The target is a barstar family protein from Gammaproteobacteria: MTMKSFFVRLDPLISSADEFLKSMYYLLWFPGYFGFNWNSLYDCLRDFEWISYTKIVIEHDSLPNIPDFELKIYLEILRDAVIDWEKDESHQLEVVFYEKNRMRIYNILMRD

The starting nanobody, numbered sequentially rather than by an antibody scheme: QVQLQESGGGLVQAGGSLRLSCTTSGFTFSLLDMSWFRQAPGEEREFVGAIRWDGSGTYYADSVKGRFTISRDNAKNTFYLQMNSLKTEDTAVYYCAAKDIFRGGLRRPETYDYWGQGTQVTVSS

Predicted structure:
Amino acid sequence: MTMKSFFVRLDPLISSADEFLKSMYYLLWFPGYFGFNWNSLYDCLRDFEWISYTKIVIEHDSLPNIPDFELKIYLEILRDAVIDWEKDESHQLEVVFYEKNRMRIYNILMRD
Amino acid sequence: QVQLQESGGGLVQAGGSLRLSCTTSGFTFSLLDMSWFRQAPGEEREFVGAIRWDGSGTYYADSVKGRFTISRDNAKNTFYLQMNSLKTEDTAVYYCAAKDIFRGGLRRPETYDYWGQGTQVTVSS
């Protein structure tokens, strides 16, 4: 039994939230109503009706070079999306970060 | 690497109680969702319950809901299963398991990267 995956890899040189959201839009084939803000990203990551693959994998070679407060929003969006797909078997979402980034992810998520 | 060590298993009479512990070693206990699975001889591993990395949510199999309680103490890197009102059907090897918070499938054994050795729980009538 072979599971087909929709695999995307974020550009490690992204240096602004605007550039990052544009990258997500193109990589994940977001529909034209995407608002290019964090709330719209939240909604689109829970939908995926436009993607026929069951498994969706978002890989990060490095964390985007955006302010920590926006990076925290992004990381929380990803965490919550992964959990929310457990209720719906139409898709599975997996998010990959490299080991070198785990300490920074931990510090961002645990702060305040 | 994350390493898991279960303790607290043993023999108990039906209706009794038992508390299992799972200690973790390694860096990242607080970025791990933790789960208990169990396996009786000749059967597949069965989800028992899970707790989110920050303690904000707990989840239980229907067969144990109301009888078992999961908790975690991140300061001690320890994850617990309190088992009350035990039944002979609860006899199994109990495993603690851990997965990265960015992997889905809290109830599926294949999503868990780290496993303990298991601890035997035997419930006598």
């Amino acid at each position: 039994m072979t599971m087909k995956s929709f695999f995307v890899r974020l550009d490690p040189l992204i240096s602004s939230a605007d550039e990052f959201l544009k990258s997500m839009y193109y990589l994940l084939w977001f529909p034209g109503y995407f608002g290019f803000n964090w709330n719209s990203l939240y909604d689109c990551l829970r939908d995926f009706e436009w993607i026929s693959y069951t498994k969706i994998v978002i890989e990060h070679d490095s964390l985007p070079n955006i302010p920590d407060f926006e990076l925290k929003i992004y990381l929380e969006i990803l965490r919550d999306a992964v959990i929310d797909w457990e209720k719906d078997e139409s898709h599975q979402l997996e998010v990959v970060f490299y080991e070198k980034n785990r300490m920074r992810i931990y510090n961002i998520l645990m702060r305040d | 690497q994350v390493q898991l060590q279960e303790s607290g298993g043993g023999l108990v009479q039906a209706g009794g109680s038992l508390r299992l512990s799972c200690t973790t070693s390694g860096f990242t206990f607080s970025l791990l969702d933790m789960s208990w699975f169990r396996q009786a001889p000749g059967e597949e591993r069965e989800f028992v319950g899970a707790i989110r990395w920050d303690g904000s949510g707990t989840y239980y199999a229907d067969s144990v809901k109301g009888r078992f309680t999961i908790s975690r103490d991140n300061a001690k890197n320890t994850f617990y299963l309190q088992m009350n009102s035990l039944k002979t059907e609860d006899t199994a090897v109990y495993y603690c398991a851990a997965k990265d918070i960015f992997r889905g499938g809290l109830r599926r054994p294949e999503t868990y990267d780290y496993w303990g050795q298991g601890t035997q729980v035997t419930v006598s009538s």

All structures and outcomes here are predictions from modelled interfaces, not measurements.

The first step changes the binder's phenylalanine 102 to methionine. This CDR3 ring sits among the target's Leu78, Arg79, Val95, Phe97 and Ile105, and its backbone hydrogen bonds to that of Val95. The predicted binding call is a large loss, so the starting design remains the current lead. The variant has no reliable pose; a flexible thioether probably fills this largely hydrophobic pocket less well than a flat ring.

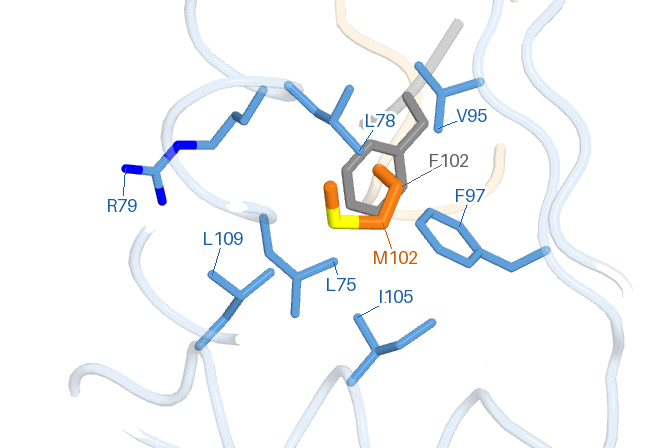
Phenylalanine 102 (gray) to methionine (orange), with target residues including Leu78, Val95 and Phe97 in blue. In every panel, a dashed line is a polar contact in that particular model; the description keeps to bonds found in a majority of the models.

Next comes arginine 103 to leucine, where the binder only grazes the target's Val82 and Glu94. In the prediction, this appears to compromise binding, and it is dropped. No dependable pose emerges, and the arginine's slight contacts do not explain the loss.

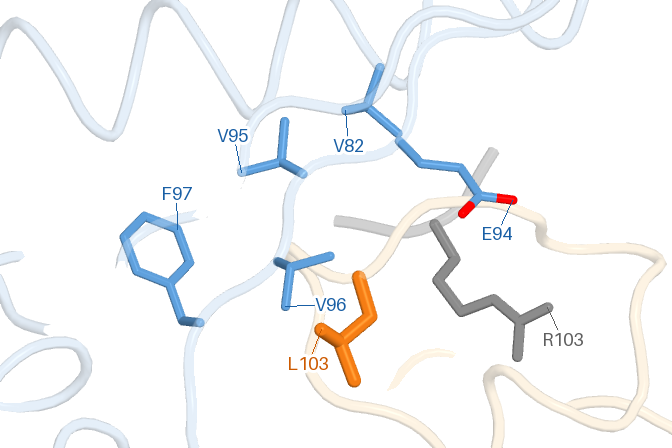
Arginine 103 to leucine, near the target's Val82, Glu94 and Val95.

Glycine 104 to serine adds a side chain where CDR3 brushes the target's Val82, Glu86 and Leu93. Computationally, this binder binds far more favorably, and it becomes the current lead. Ser104 pairs backbone to backbone with target Leu93 and also hydrogen bonds to that backbone through its side chain. Binder Arg103 settles against target Glu94, while binder Ile101 loses its packing against target Arg79. The serine likely fastens the loop along the target's strand.

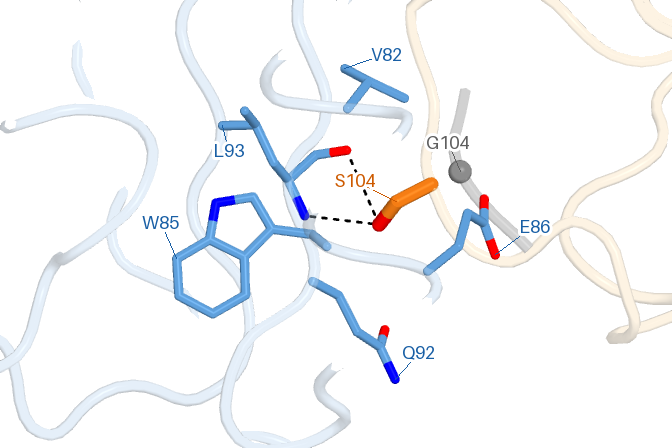
Glycine 104 to serine, beside the target's Val82, Glu86 and Leu93.

The following step combines phenylalanine 27 to valine, isoleucine 101 to tyrosine and serine 104 to aspartate. The phenylalanine rests on target Met103, the isoleucine skims target Val82 and Leu109, and the serine holds target Leu93. The computed call is a large loss, and none is kept. The complex cannot be placed with confidence. A carboxylate may suit the strand's edge poorly, but the changes cannot be judged separately.

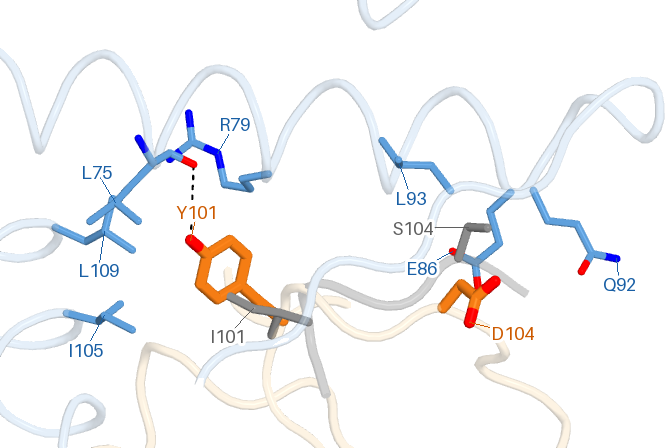
Serine 104 to aspartate and isoleucine 101 to tyrosine, with the target's Arg79, Glu86, Leu93 and Leu109.

Phenylalanine 102 to aspartate replaces the ring lying between the target's Leu78, Val95 and Phe97. This appears to compromise predicted binding severely, and the phenylalanine stays. There is no trustworthy pose, but burying a charge among those side chains should be costly.

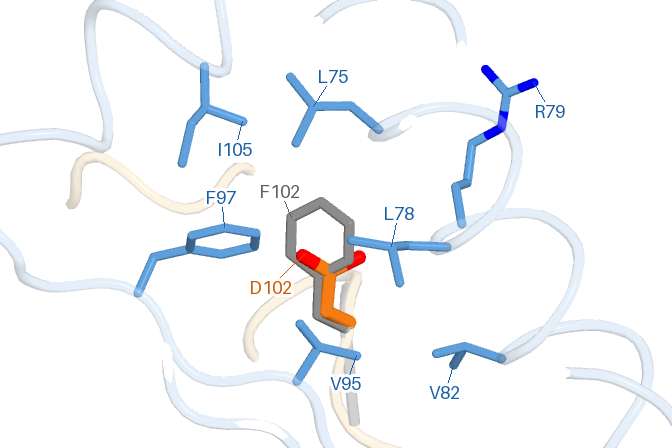
Phenylalanine 102 to aspartate, laid onto the earlier pose among the target's Leu78, Val95 and Phe97.

Leucine 106 to arginine alters a CDR3 residue whose backbone hydrogen bonds to target Glu86. The variant is computed to bind far less favorably than the current lead and is set aside. The arginine lies against Glu86 and forms a salt bridge with it, so the contacts do not explain the result. Possibly the ion pair fails to repay the cost of ordering and desolvating the side chain.

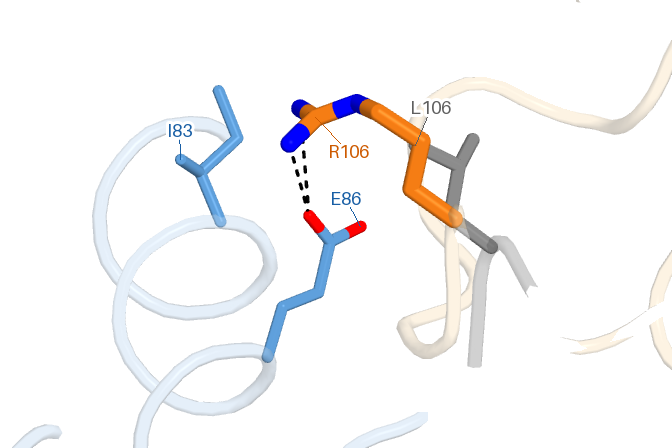
Leucine 106 to arginine, beside the target's Ile83 and Glu86.

Phenylalanine 102 to tyrosine adds a hydroxyl to the ring in the target's Leu78, Val95 and Phe97 pocket. The predicted call is essentially no change, and the current lead keeps phenylalanine. Tyrosine preserves the backbone pairing and most of the packing, losing target Ile105 but hydrogen bonding to the backbone of target Leu75. The shared aromatic ring seems to be what matters.

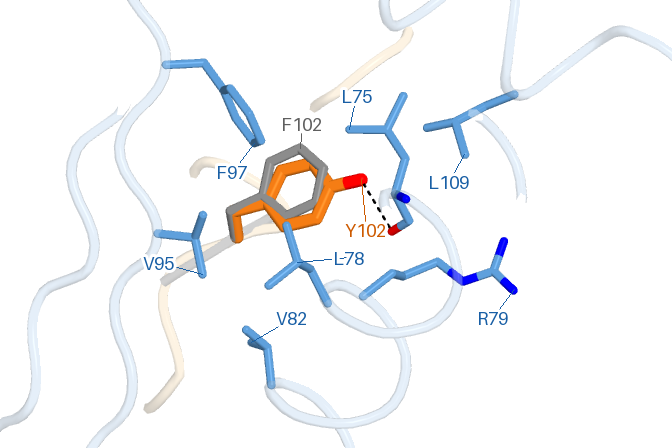
Phenylalanine 102 to tyrosine, among the target's Leu75, Leu78, Val95 and Phe97.

In CDR1, leucine 31 to aspartate replaces a residue that nestles against the target's Arg102, Ile105 and Tyr106, with a backbone hydrogen bond to that arginine. As modelled, it appears to weaken binding greatly and is not kept. The aspartate forms a salt bridge with target Arg102 and still meets Tyr106, but the other contacts go. This patch apparently needs hydrophobic bulk more than a complementary charge.

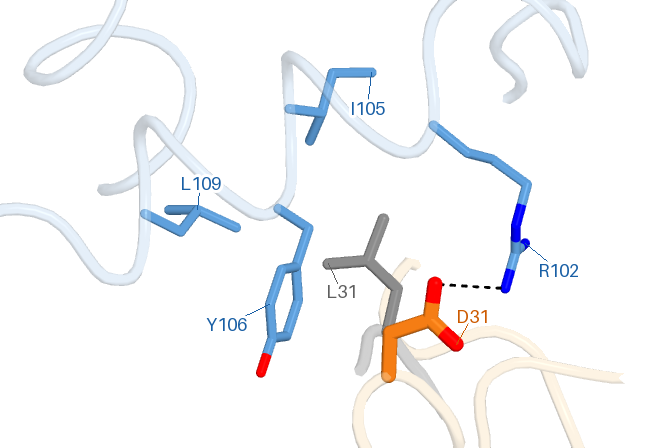
Leucine 31 to aspartate, facing the target's Arg102, Ile105 and Tyr106.

Aspartate 100 to leucine makes the opposite exchange, at the binder's salt bridge to target Arg102. Computationally, the variant binds much less well, and the current lead stands. Leucine still leans on the arginine, and binder Ser104 gains packing against target Val82, but neither seems to make up for the ion pair.

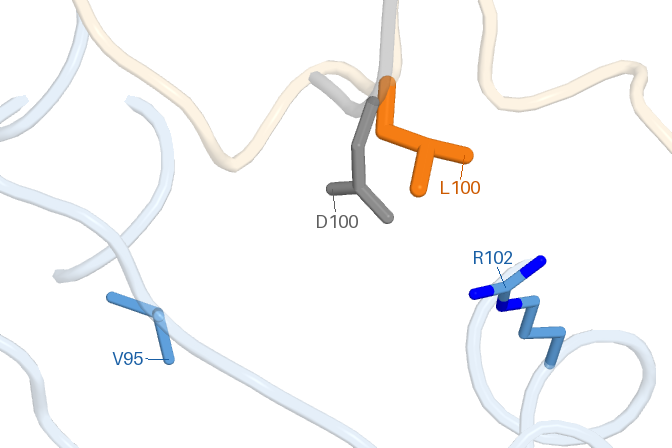
Aspartate 100 to leucine, near the target's Val95 and Arg102.

Arginine 108 to glutamate reverses the charge of a CDR3 residue that lies against target Gln92 and hydrogen bonds to it. The computed call is a large loss, so the arginine stays. Glutamate finds no steady partner. Although binder Arg52 gains a salt bridge to target Glu86, binder Leu106 loses its bond to that residue, and binder Ser104 its side-chain bond to target Leu93. Arg108 may therefore brace this stretch of the loop.

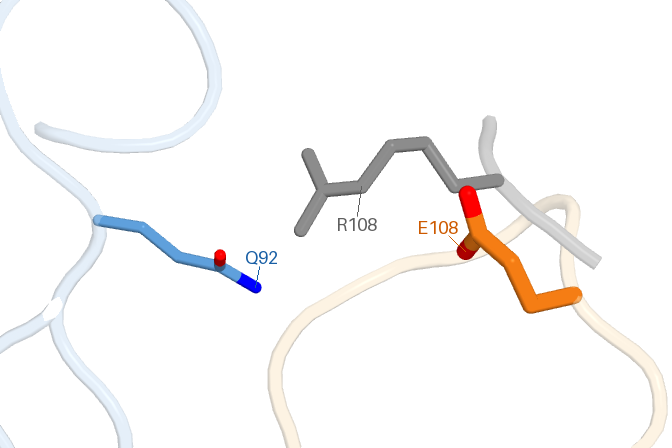
Arginine 108 to glutamate, with the target's Gln92.

Serine 30 to isoleucine enlarges a CDR1 residue resting on target Tyr106. This appears to boost predicted binding, and it joins Ser104 in the current lead. Ile30 reaches across the target's Arg102, Met103 and Tyr106, and its backbone hydrogen bonds to that arginine. Broader nonpolar coverage of this helix is the likely reason.

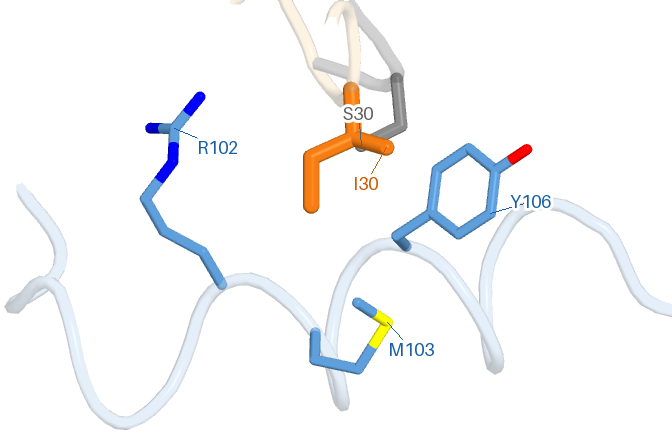
Serine 30 to isoleucine, against the target's Arg102, Met103 and Tyr106.

Arginine 52 to asparagine, lysine 99 to asparagine and aspartate 100 to isoleucine come together. The CDR2 arginine contacts target Ile83 and pairs with target Glu86, which the lysine just brushes, while the aspartate pairs with target Arg102. The computed binding is far less favorable, and the set is dropped. No reliable pose results. Losing Asp100 could account for it, given the leucine result there, but this step does not isolate it.

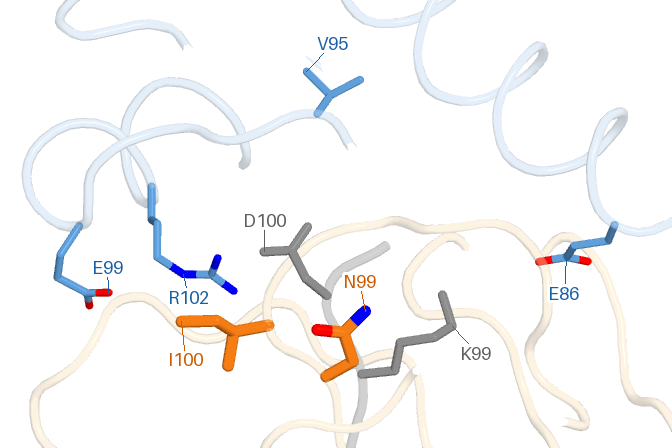
Aspartate 100 to isoleucine and lysine 99 to asparagine, laid onto the earlier pose near the target's Glu86 and Arg102.

Arginine 103 to phenylalanine replaces a side chain that now lies along target Glu94 and forms a salt bridge with it. The predicted call is a large loss, leaving the current lead in place. The pose is uncertain, but with leucine also disfavored here, the position seems to prefer a polar, positive residue to a hydrophobic one.

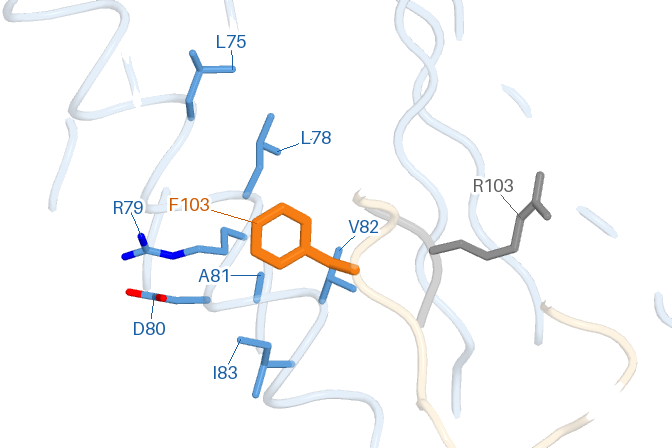
Arginine 103 to phenylalanine, laid onto the earlier pose, with the target's Leu78, Arg79 and Val82.

Phenylalanine 102 to isoleucine puts a branched aliphatic group where the ring meets the target's Leu78, Val95 and Phe97. In the model this appears to damage binding badly, and it is rejected. There is no convincing pose. As with methionine, hydrophobicity without the ring's shape is apparently insufficient.

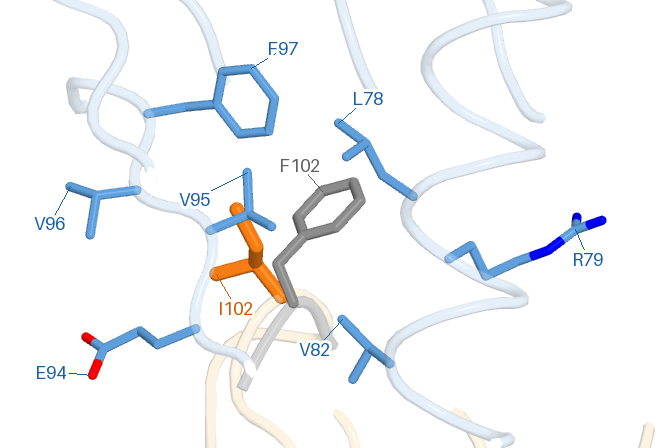
Phenylalanine 102 to isoleucine, laid onto the earlier pose among the target's Leu78, Val95 and Phe97.

Another step combines arginine 52 to serine, proline 109 to alanine and threonine 111 to valine. The arginine engages the target's Ile83 and Glu86, while the other two make no lasting target contact. Computationally, this binder binds more favorably, and all three changes enter the current lead. Ser52 only grazes target Arg79, and the binder's Ala109 and Val111 still have no steady partner. Arg79, however, gains a salt bridge from binder Asp33 and a backbone hydrogen bond from binder Ile101, despite now lying near the binder's positive Lys99. Removing a bulky cation may let Arg79 settle in, though the other changes could equally help by reshaping CDR3.

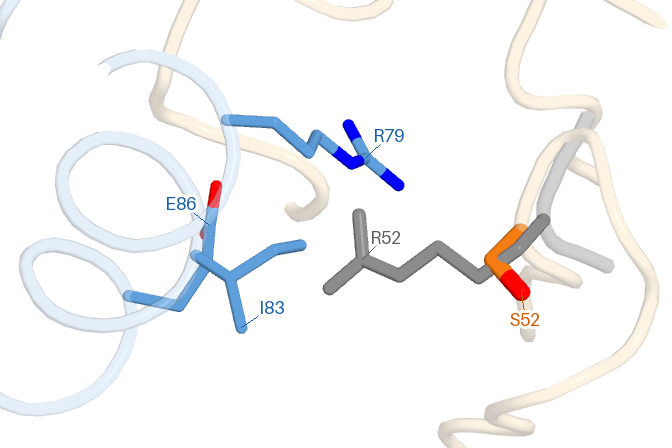
Arginine 52 to serine, near the target's Arg79, Ile83 and Glu86.

Leucine 31 to valine shortens the side chain lying against the target's Arg102, Ile105 and Tyr106. The computed call is a large loss, and leucine stays. Valine reaches only Tyr106. Binder Ile30 also loses its bond to target Arg102 and its contact with Met103, and binder Trp53 comes off target Tyr106. As the aspartate also suggests, leucine's reach probably helps seat CDR1.

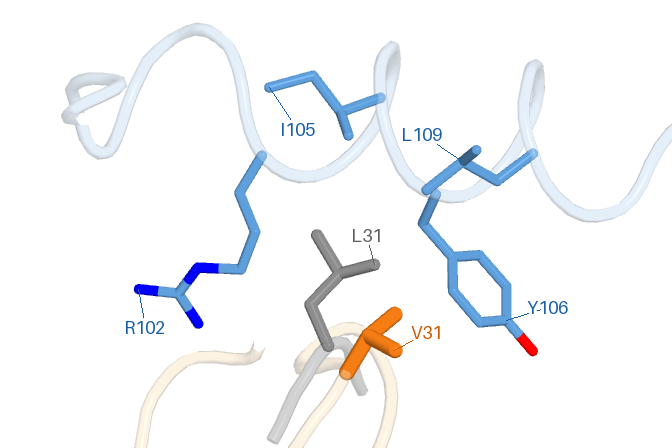
Leucine 31 to valine, facing the target's Arg102, Ile105 and Tyr106.

Arginine 107 to asparagine changes a CDR3 residue in only glancing contact with target Glu86. It appears to compromise predicted binding and is not carried forward. Asparagine makes no stable target contact. The contacts explain little, though longer-range attraction to the glutamate may be lost.

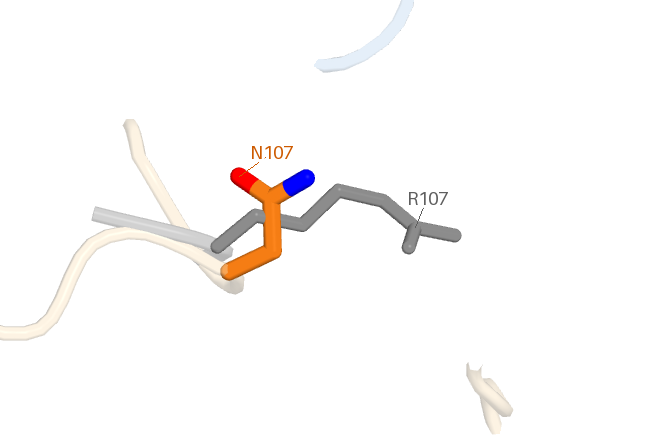
Arginine 107 to asparagine, with no target residue close enough to be drawn.

Phenylalanine 27 to alanine, arginine 103 to leucine and arginine 108 to threonine are tried together. The phenylalanine now has no steady target contact, whereas the arginines engage target Glu94 and Gln92 respectively. This binder is computed to bind far less favorably than the current lead and is discarded. It has no dependable pose. Replacing either arginine alone also lowers the prediction, so both may contribute, in unknown shares.

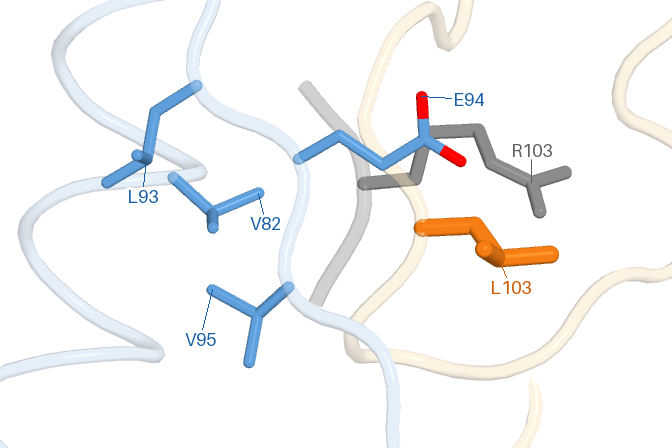
Arginine 103 to leucine, near the target's Leu93, Glu94 and Val95.

Serine 104 to tryptophan replaces the residue tucked against target Val82 and Leu93 and bonded to the latter's backbone. The predicted call is a large loss, and serine is retained. The model settles on no clear pose; an indole is probably too big for this close approach to the strand.

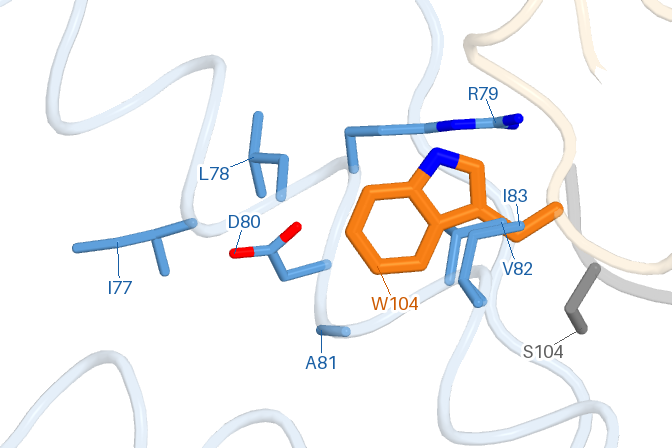
Serine 104 to tryptophan, laid onto the earlier pose, with the target's Leu78, Arg79 and Val82.

The best design overall, predicted to bind far better than the start and with a confidently modelled interface, carries serine 30 to isoleucine, arginine 52 to serine, glycine 104 to serine, proline 109 to alanine and threonine 111 to valine: QVQLQESGGGLVQAGGSLRLSCTTSGFTFILLDMSWFRQAPGEEREFVGAISWDGSGTYYADSVKGRFTISRDNAKNTFYLQMNSLKTEDTAVYYCAAKDIFRSGLRRAEVYDYWGQGTQVTVSS

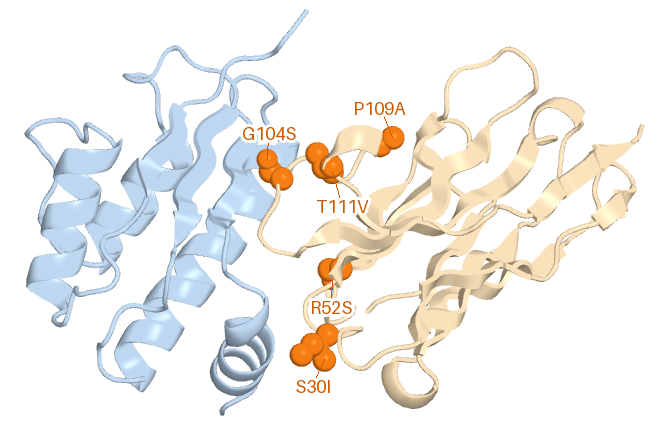
The whole final complex, with the target pale blue, the binder pale orange and side chains that differ from the start as orange spheres.

For this target, the predictions favor a CDR3 that places an aromatic ring, phenylalanine or tyrosine, at binder position 102, in the pocket around the target's Leu78, Val95 and Phe97. They favor a small hydrogen-bonding serine at 104, with the loop's backbone paired to target Leu93 and Val95 and bonded to Glu86 through binder Gly105 and Leu106. Around this core, the binder's Asp100, Arg103 and Arg108 meet the target's Arg102, Glu94 and Gln92 respectively, and binder Arg107 is worth keeping too. In CDR1, Ile30 and Leu31 supply hydrophobic bulk against the helix bearing target Tyr106. Binder Ser52, Ala109 and Val111 are favored as a set, accompanied by a salt bridge from binder Asp33 to target Arg79.

On the binder, the predictions disfavor nonaromatic residues at 102, bulk at 104, shorter side chains at 31, hydrophobic replacements at 100 or 103, and charge reversal at 108. They also warn against judging a change by a new salt bridge alone: Asp31 and Arg106 each form one, and both are predicted to bind far worse.